A tryptophan on one strand of the target lies in the midst of the site studied here, between a group of mostly nonpolar residues and a loop bearing a histidine. The target is a ricin B lectin domain-containing protein from Actinosynnema sp. ALI-1.44, possibly a single domain of it, and the binder is a nanobody of 116 residues.

Target: MADDREVVENGVRGLCLDNSNEKVGDTKQIRVQVWGCHGNDNQRWDLDRDTGEIKQGDLCLDGFSKREGGDVVLWPCNGKEHQKWWRDGKRFRNGANHELCLDADARADVGNGTRVQLYWCRGDDHANQLWFVHDLD

Starting design: EVQLVESGGGLVQAGGSLGLSCSASGLDFSKYAFGWYRQAPGKQREFVARITAEGNTNYADTVKGRFTISRDNAKNTVYLQMNSLKPEDTAVYYCSSQKAFGPIYWGQGTLVTVSS

Both chains are numbered sequentially, without an antibody numbering scheme. The tryptophan is the target's W86, and every change is made in the binder. All structures and outcomes come from computational prediction rather than measurement. Each round is compared with the working design, the best so far.

## Round 1: position 33

The change is A to G at position 33 in CDR1, where alanine rests against the target's W86. The variant is predicted to bind more weakly. It has no reliable pose, but losing the methyl group plausibly leaves a gap beside the indole.

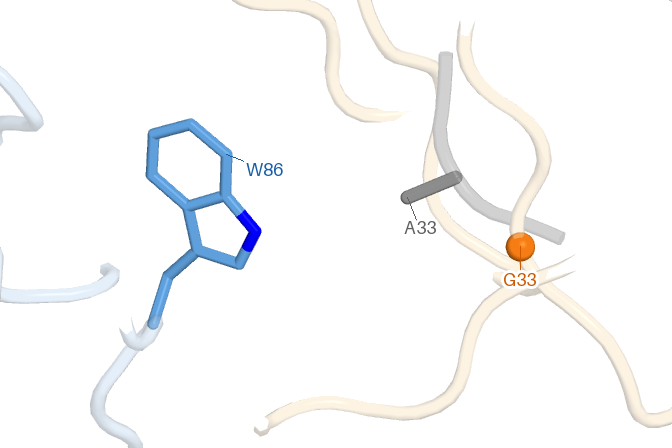
A to G at position 33 beside the target's W86, with the old side chain gray, the new one orange and target residues blue. Each close-up shows one of several predicted models, with close polar atoms joined by dashes; the text follows the consensus of the predictions, so the two can differ.

## Round 2: position 59

Y to R at position 59 replaces a CDR2 tyrosine that only grazes the target's E99. The change is predicted to be very harmful, and the complex becomes uncertain. So slight a contact does not explain the loss; the tyrosine may support the nanobody's own structure.

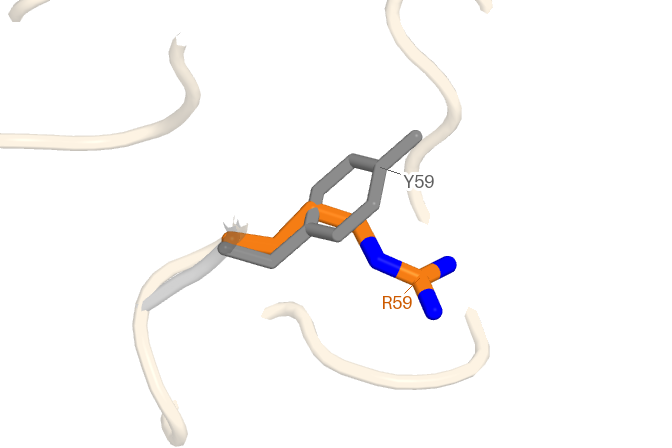
Y to R at position 59, overlaid on the earlier pose, with no target residue near enough to draw.

## Round 3: position 101

F to H at position 101 alters the CDR3 residue lying among the target's L47, D48, R49, G52, E53, I54, W85, F92 and L136. Predicted binding is much weaker, with no dependable pose. A polar imidazole probably suits this largely hydrophobic pocket poorly.

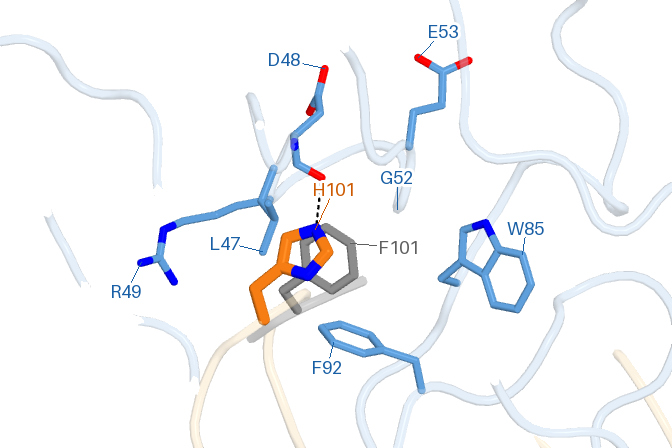
F to H at position 101, among target residues including L47, W85 and F92.

## Round 4: position 56

N to Y at position 56 replaces a CDR2 asparagine hydrogen-bonded to the target's E81. This variant is predicted to bind more tightly and becomes the working design. The tyrosine lies against E81 and A96 and hydrogen-bonds to the A96 backbone. Its broader surface seems to outweigh two lost contacts, binder A60 with target E99 and binder F101 with target E53.

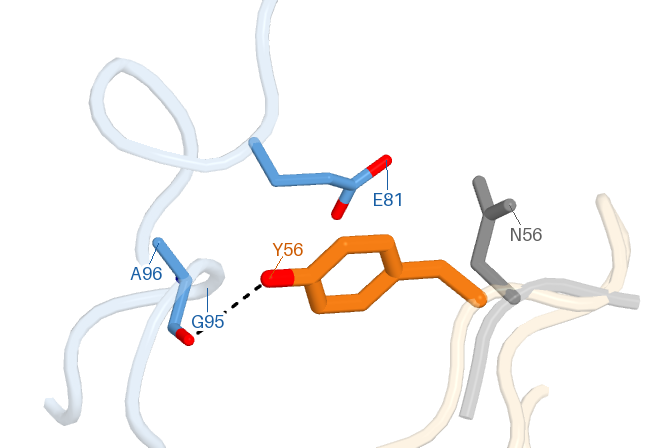
N to Y at position 56, near the target's E81, G95 and A96.

## Round 5: position 101

F to W at position 101 enlarges the ring enclosed by the target's L47, I54, W85, F92 and their neighbours. Much weaker binding is predicted, and no trustworthy pose emerges. The pocket may be too tight for an indole.

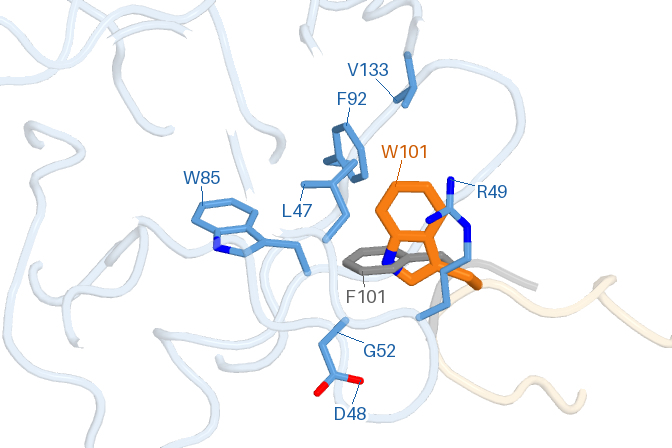
F to W at position 101, with target residues including L47, W85, F92 and V133.

## Round 6: position 56

Y to F at position 56 removes the hydroxyl from a residue that contacts the target's E81 and hydrogen-bonds to A96. The change is predicted to be harmless but no improvement, so tyrosine stays. Phenylalanine keeps both packing contacts without the hydrogen bond, suggesting that the ring supplies the benefit.

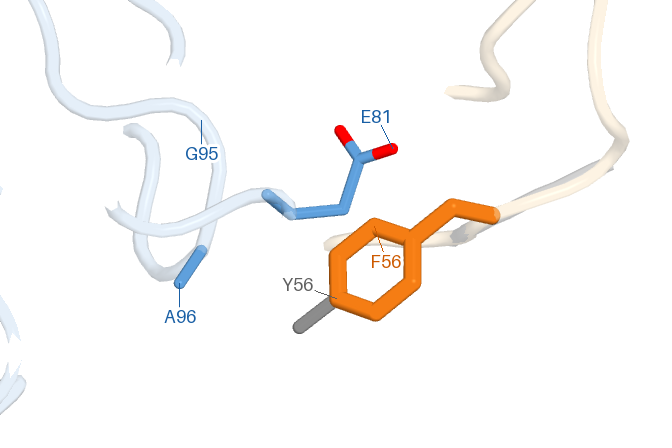
Y to F at position 56, beside the target's E81, G95 and A96.

## Round 7: position 58

N to S at position 58 shortens a CDR2 side chain that hydrogen-bonds to the backbone of the target's G95, N97 and H98. The variant is predicted to bind far more weakly and cannot be placed with confidence. Serine probably lacks the reach and the paired donor and acceptor groups of the amide.

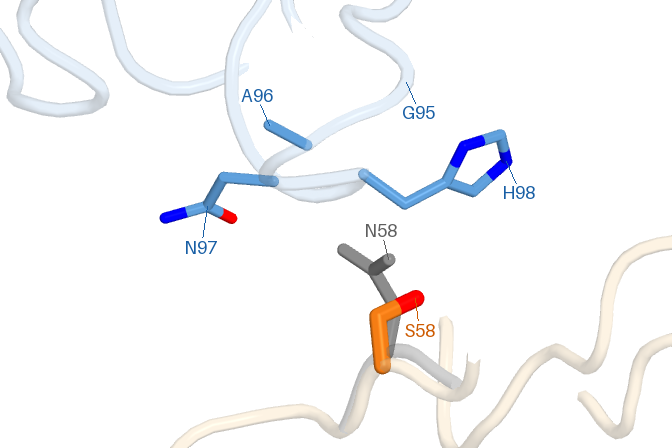
N to S at position 58, overlaid on the earlier pose beside the target's G95, A96, N97 and H98.

## Round 8: position 99

K to I at position 99 replaces a CDR3 lysine in marginal contact with the target's W86. The prediction is of a very harmful change, with no settled pose. That contact offers little explanation, though a side chain branched near the backbone might distort the loop.

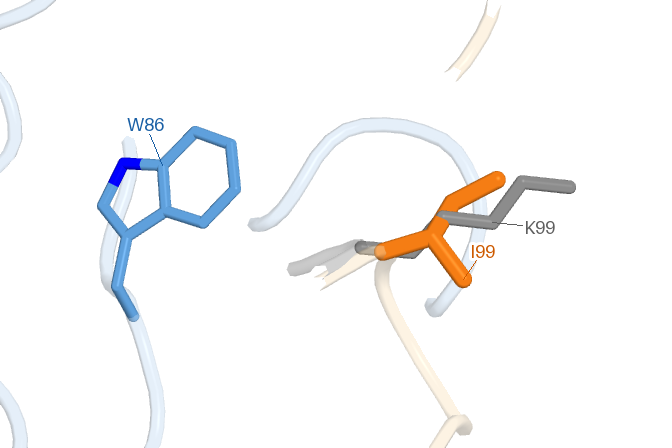
K to I at position 99, overlaid on the earlier pose near the target's W86.

## Round 9: position 52

T to R at position 52 lengthens a CDR2 residue that just brushes the target's E81 and W86. Binding is predicted to be far weaker, and the pose is unreliable. Arginine could in principle pair with E81, but there may be too little room.

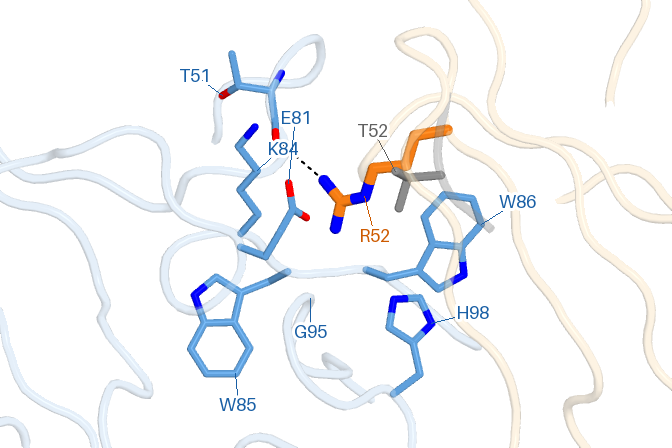
T to R at position 52, with target residues including E81, K84, W86 and H98.

## Round 10: position 101

F to N at position 101 puts a small amide in place of the ring held by the target's L47, I54, F92 and L136. This is predicted to be very harmful, leaving no credible pose. Together with histidine and tryptophan, it suggests a pocket selective for both size and hydrophobicity.

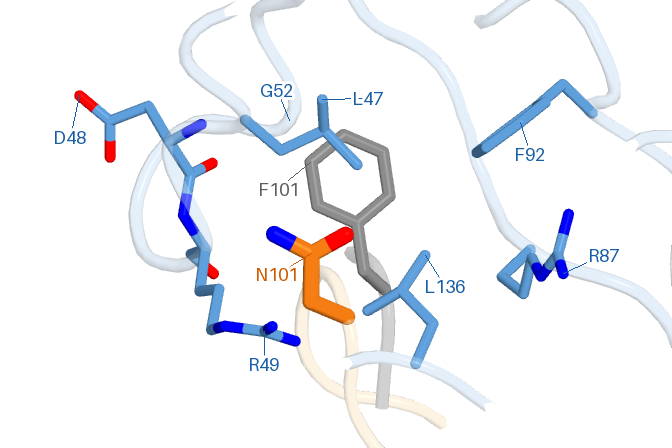
F to N at position 101, overlaid on the earlier pose among target residues including L47, F92 and L136.

## Round 11: position 50

R to H at position 50 replaces a CDR2 arginine lying against the target's W86 and H98. The variant is predicted to bind much more weakly, and its placement is uncertain. Histidine may offer too little nonpolar surface to span the two rings.

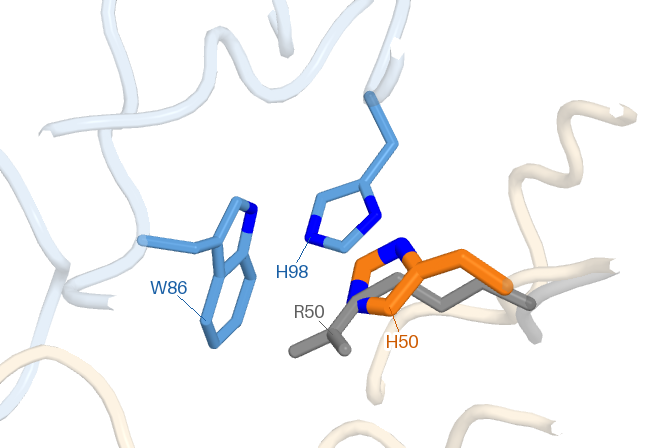
R to H at position 50, beside the target's W86 and H98.

## Round 12: position 98

Q to L at position 98 removes a CDR3 amide that hydrogen-bonds to the backbone of the target's R87. Far weaker binding is predicted, without a dependable pose. Leucine cannot make that bond and would likely leave a backbone group unpaired.

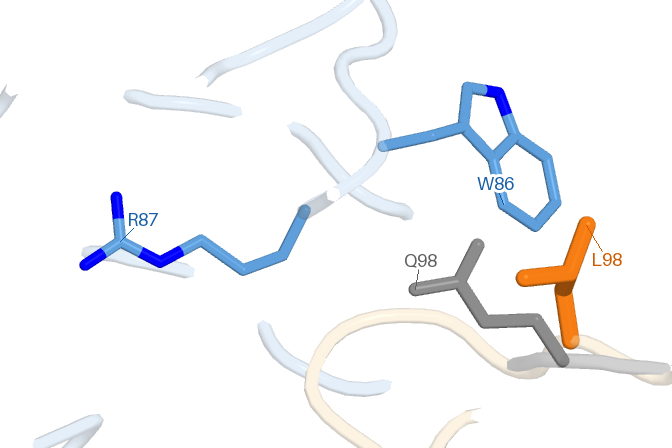
Q to L at position 98, overlaid on the earlier pose near the target's W86 and R87.

## Round 13: position 33

A to Y at position 33 sets a large ring where a methyl group meets the target's W86. The change is predicted to be very harmful, and no reliable complex results. Since glycine also loses ground, the space seems to fit roughly an alanine.

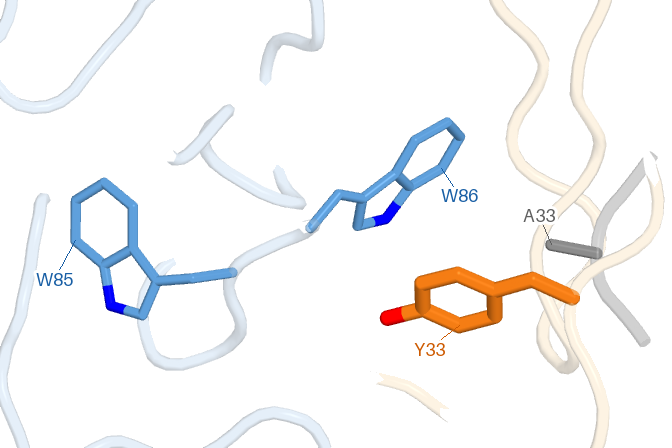
A to Y at position 33, beside the target's W85 and W86.

## Round 14: position 100

A to P at position 100 alters a CDR3 residue whose backbone hydrogen-bonds to that of the target's R87. The variant is predicted to bind much more tightly and becomes the working design, retaining Y56. Proline preserves the bond and adds contacts with the target's T51, G52 and W86, while binder R50 gains a hydrogen bond to the target's G95 backbone. The ring probably fills space and stiffens the loop next to the binder's F101.

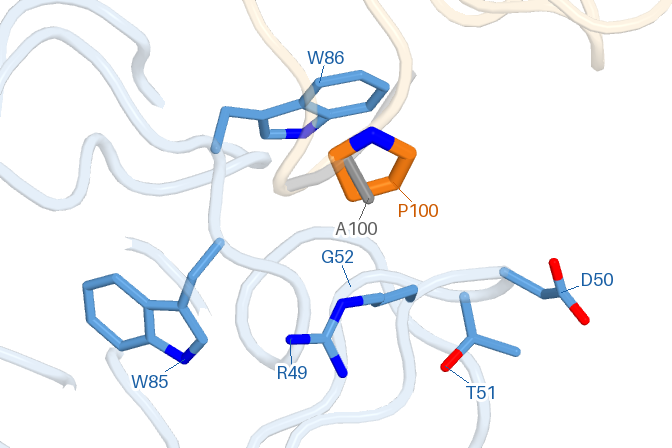
A to P at position 100, with target residues including T51, G52 and W86.

## Round 15: position 104

I to F at position 104 enlarges a CDR3 side chain resting on the target's D88. Predicted binding weakens greatly, and the pose becomes doubtful. The rigid ring may crowd the aspartate or its own loop.

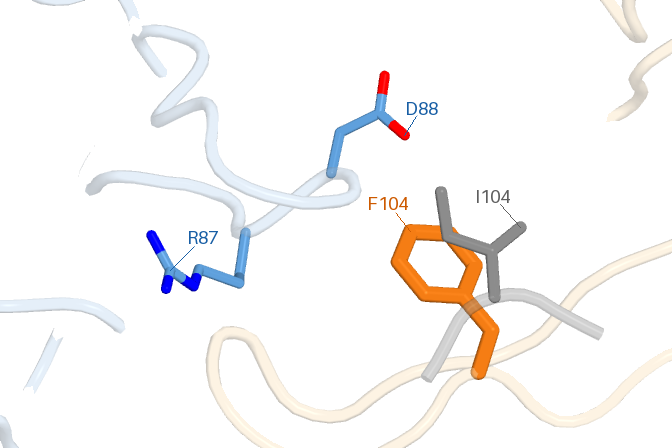
I to F at position 104, near the target's R87 and D88.

## Round 16: position 50

R to F at position 50 replaces an arginine that now touches the target's W86 and H98 and hydrogen-bonds to H98 and the G95 backbone. The change is predicted to be helpful and joins Y56 and P100 in the working design. Phenylalanine contacts both rings, although the hydrogen bonds disappear and binder N58 no longer packs against H98. Nonpolar coverage, which histidine supplies poorly, appears to matter more here than polar bonding.

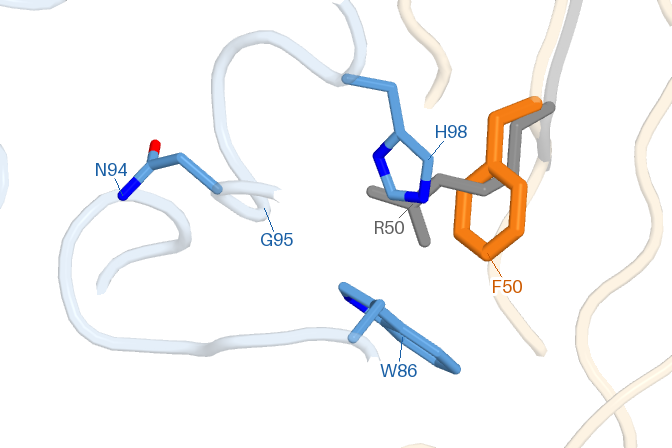
R to F at position 50, with the target's W86, N94, G95 and H98.

## Round 17: position 99

K to M at position 99 removes the charge from a residue at the fringe of the target's W86. The change is predicted to be neutral, and lysine is kept. Methionine only skims the target's R49, D50 and W86. An unbranched chain may matter more than charge, although isoleucine was tried before P100 was present.

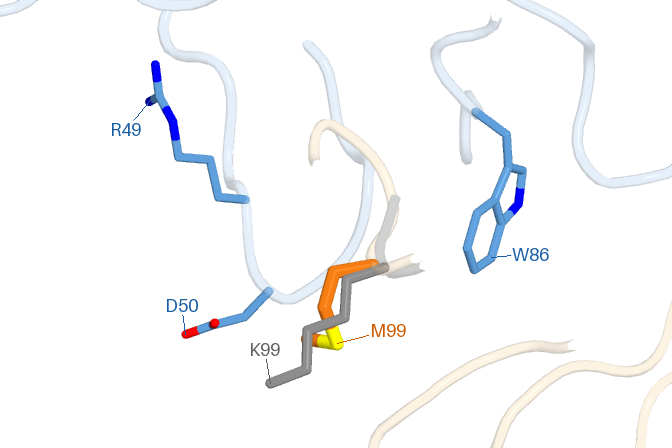
K to M at position 99, near the target's R49, D50 and W86.

## Round 18: position 50

F to Y at position 50 adds a hydroxyl to the ring contacting the target's W86 and H98. The variant is predicted to bind more weakly, so phenylalanine remains. Both contacts persist and do not explain the difference; the hydroxyl may be buried without a partner.

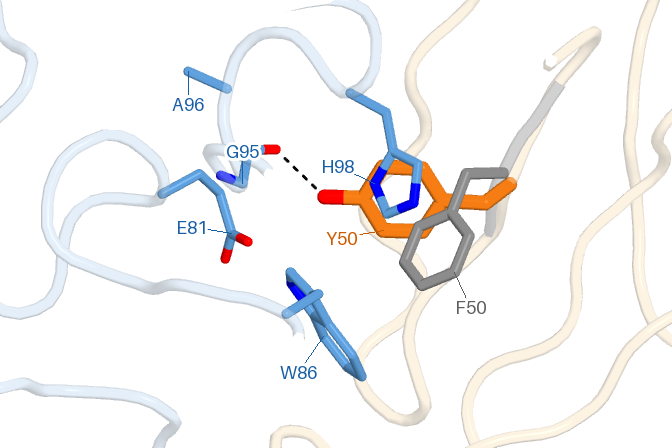
F to Y at position 50, with the target's E81, W86, G95, A96 and H98.

## What the target asks of a binder

The best design is that of round 16, carrying F50, Y56 and P100. Its modelled interface is confident, and it is predicted to bind far more tightly than the starting design.

Final design: EVQLVESGGGLVQAGGSLGLSCSASGLDFSKYAFGWYRQAPGKQREFVAFITAEGYTNYADTVKGRFTISRDNAKNTVYLQMNSLKPEDTAVYYCSSQKPFGPIYWGQGTLVTVSS

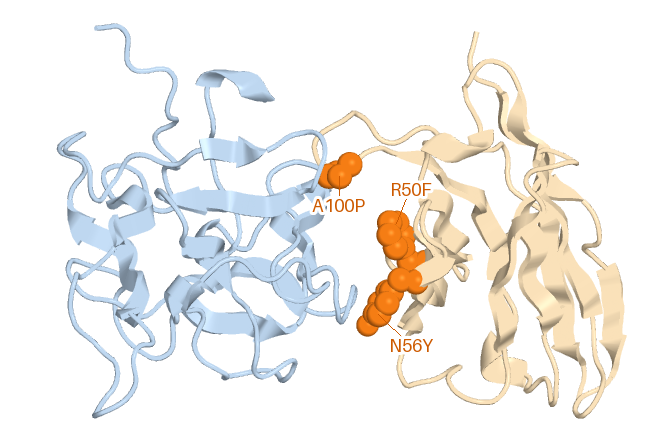
The final complex, with the target pale blue, the binder pale orange and the side chains that differ from the start as orange spheres.

The predictions favor a close, mostly nonpolar fit around the target's W86, supplied by binder A33, F50 and P100. They favor phenylalanine at binder position 101, in the pocket lined by the target's L47, I54, W85, F92 and L136, and either tyrosine or phenylalanine at 56, against the target's E81 and A96. Polar groups appear most useful where they meet the target's backbone, as the amides of binder N58 and Q98 do. The framework adds contacts that no round tests, including binder F47 against the target's H98 and E99 and a salt bridge from binder R45 to the target's D88.

The predictions disfavor extra bulk at binder positions 33, 52, 101 and 104, glycine at 33, polar residues at 101, histidine or tyrosine in place of phenylalanine at 50, and loss of either amide. They also favor keeping Y59 and an unbranched side chain at 99, even though both make little contact with the target.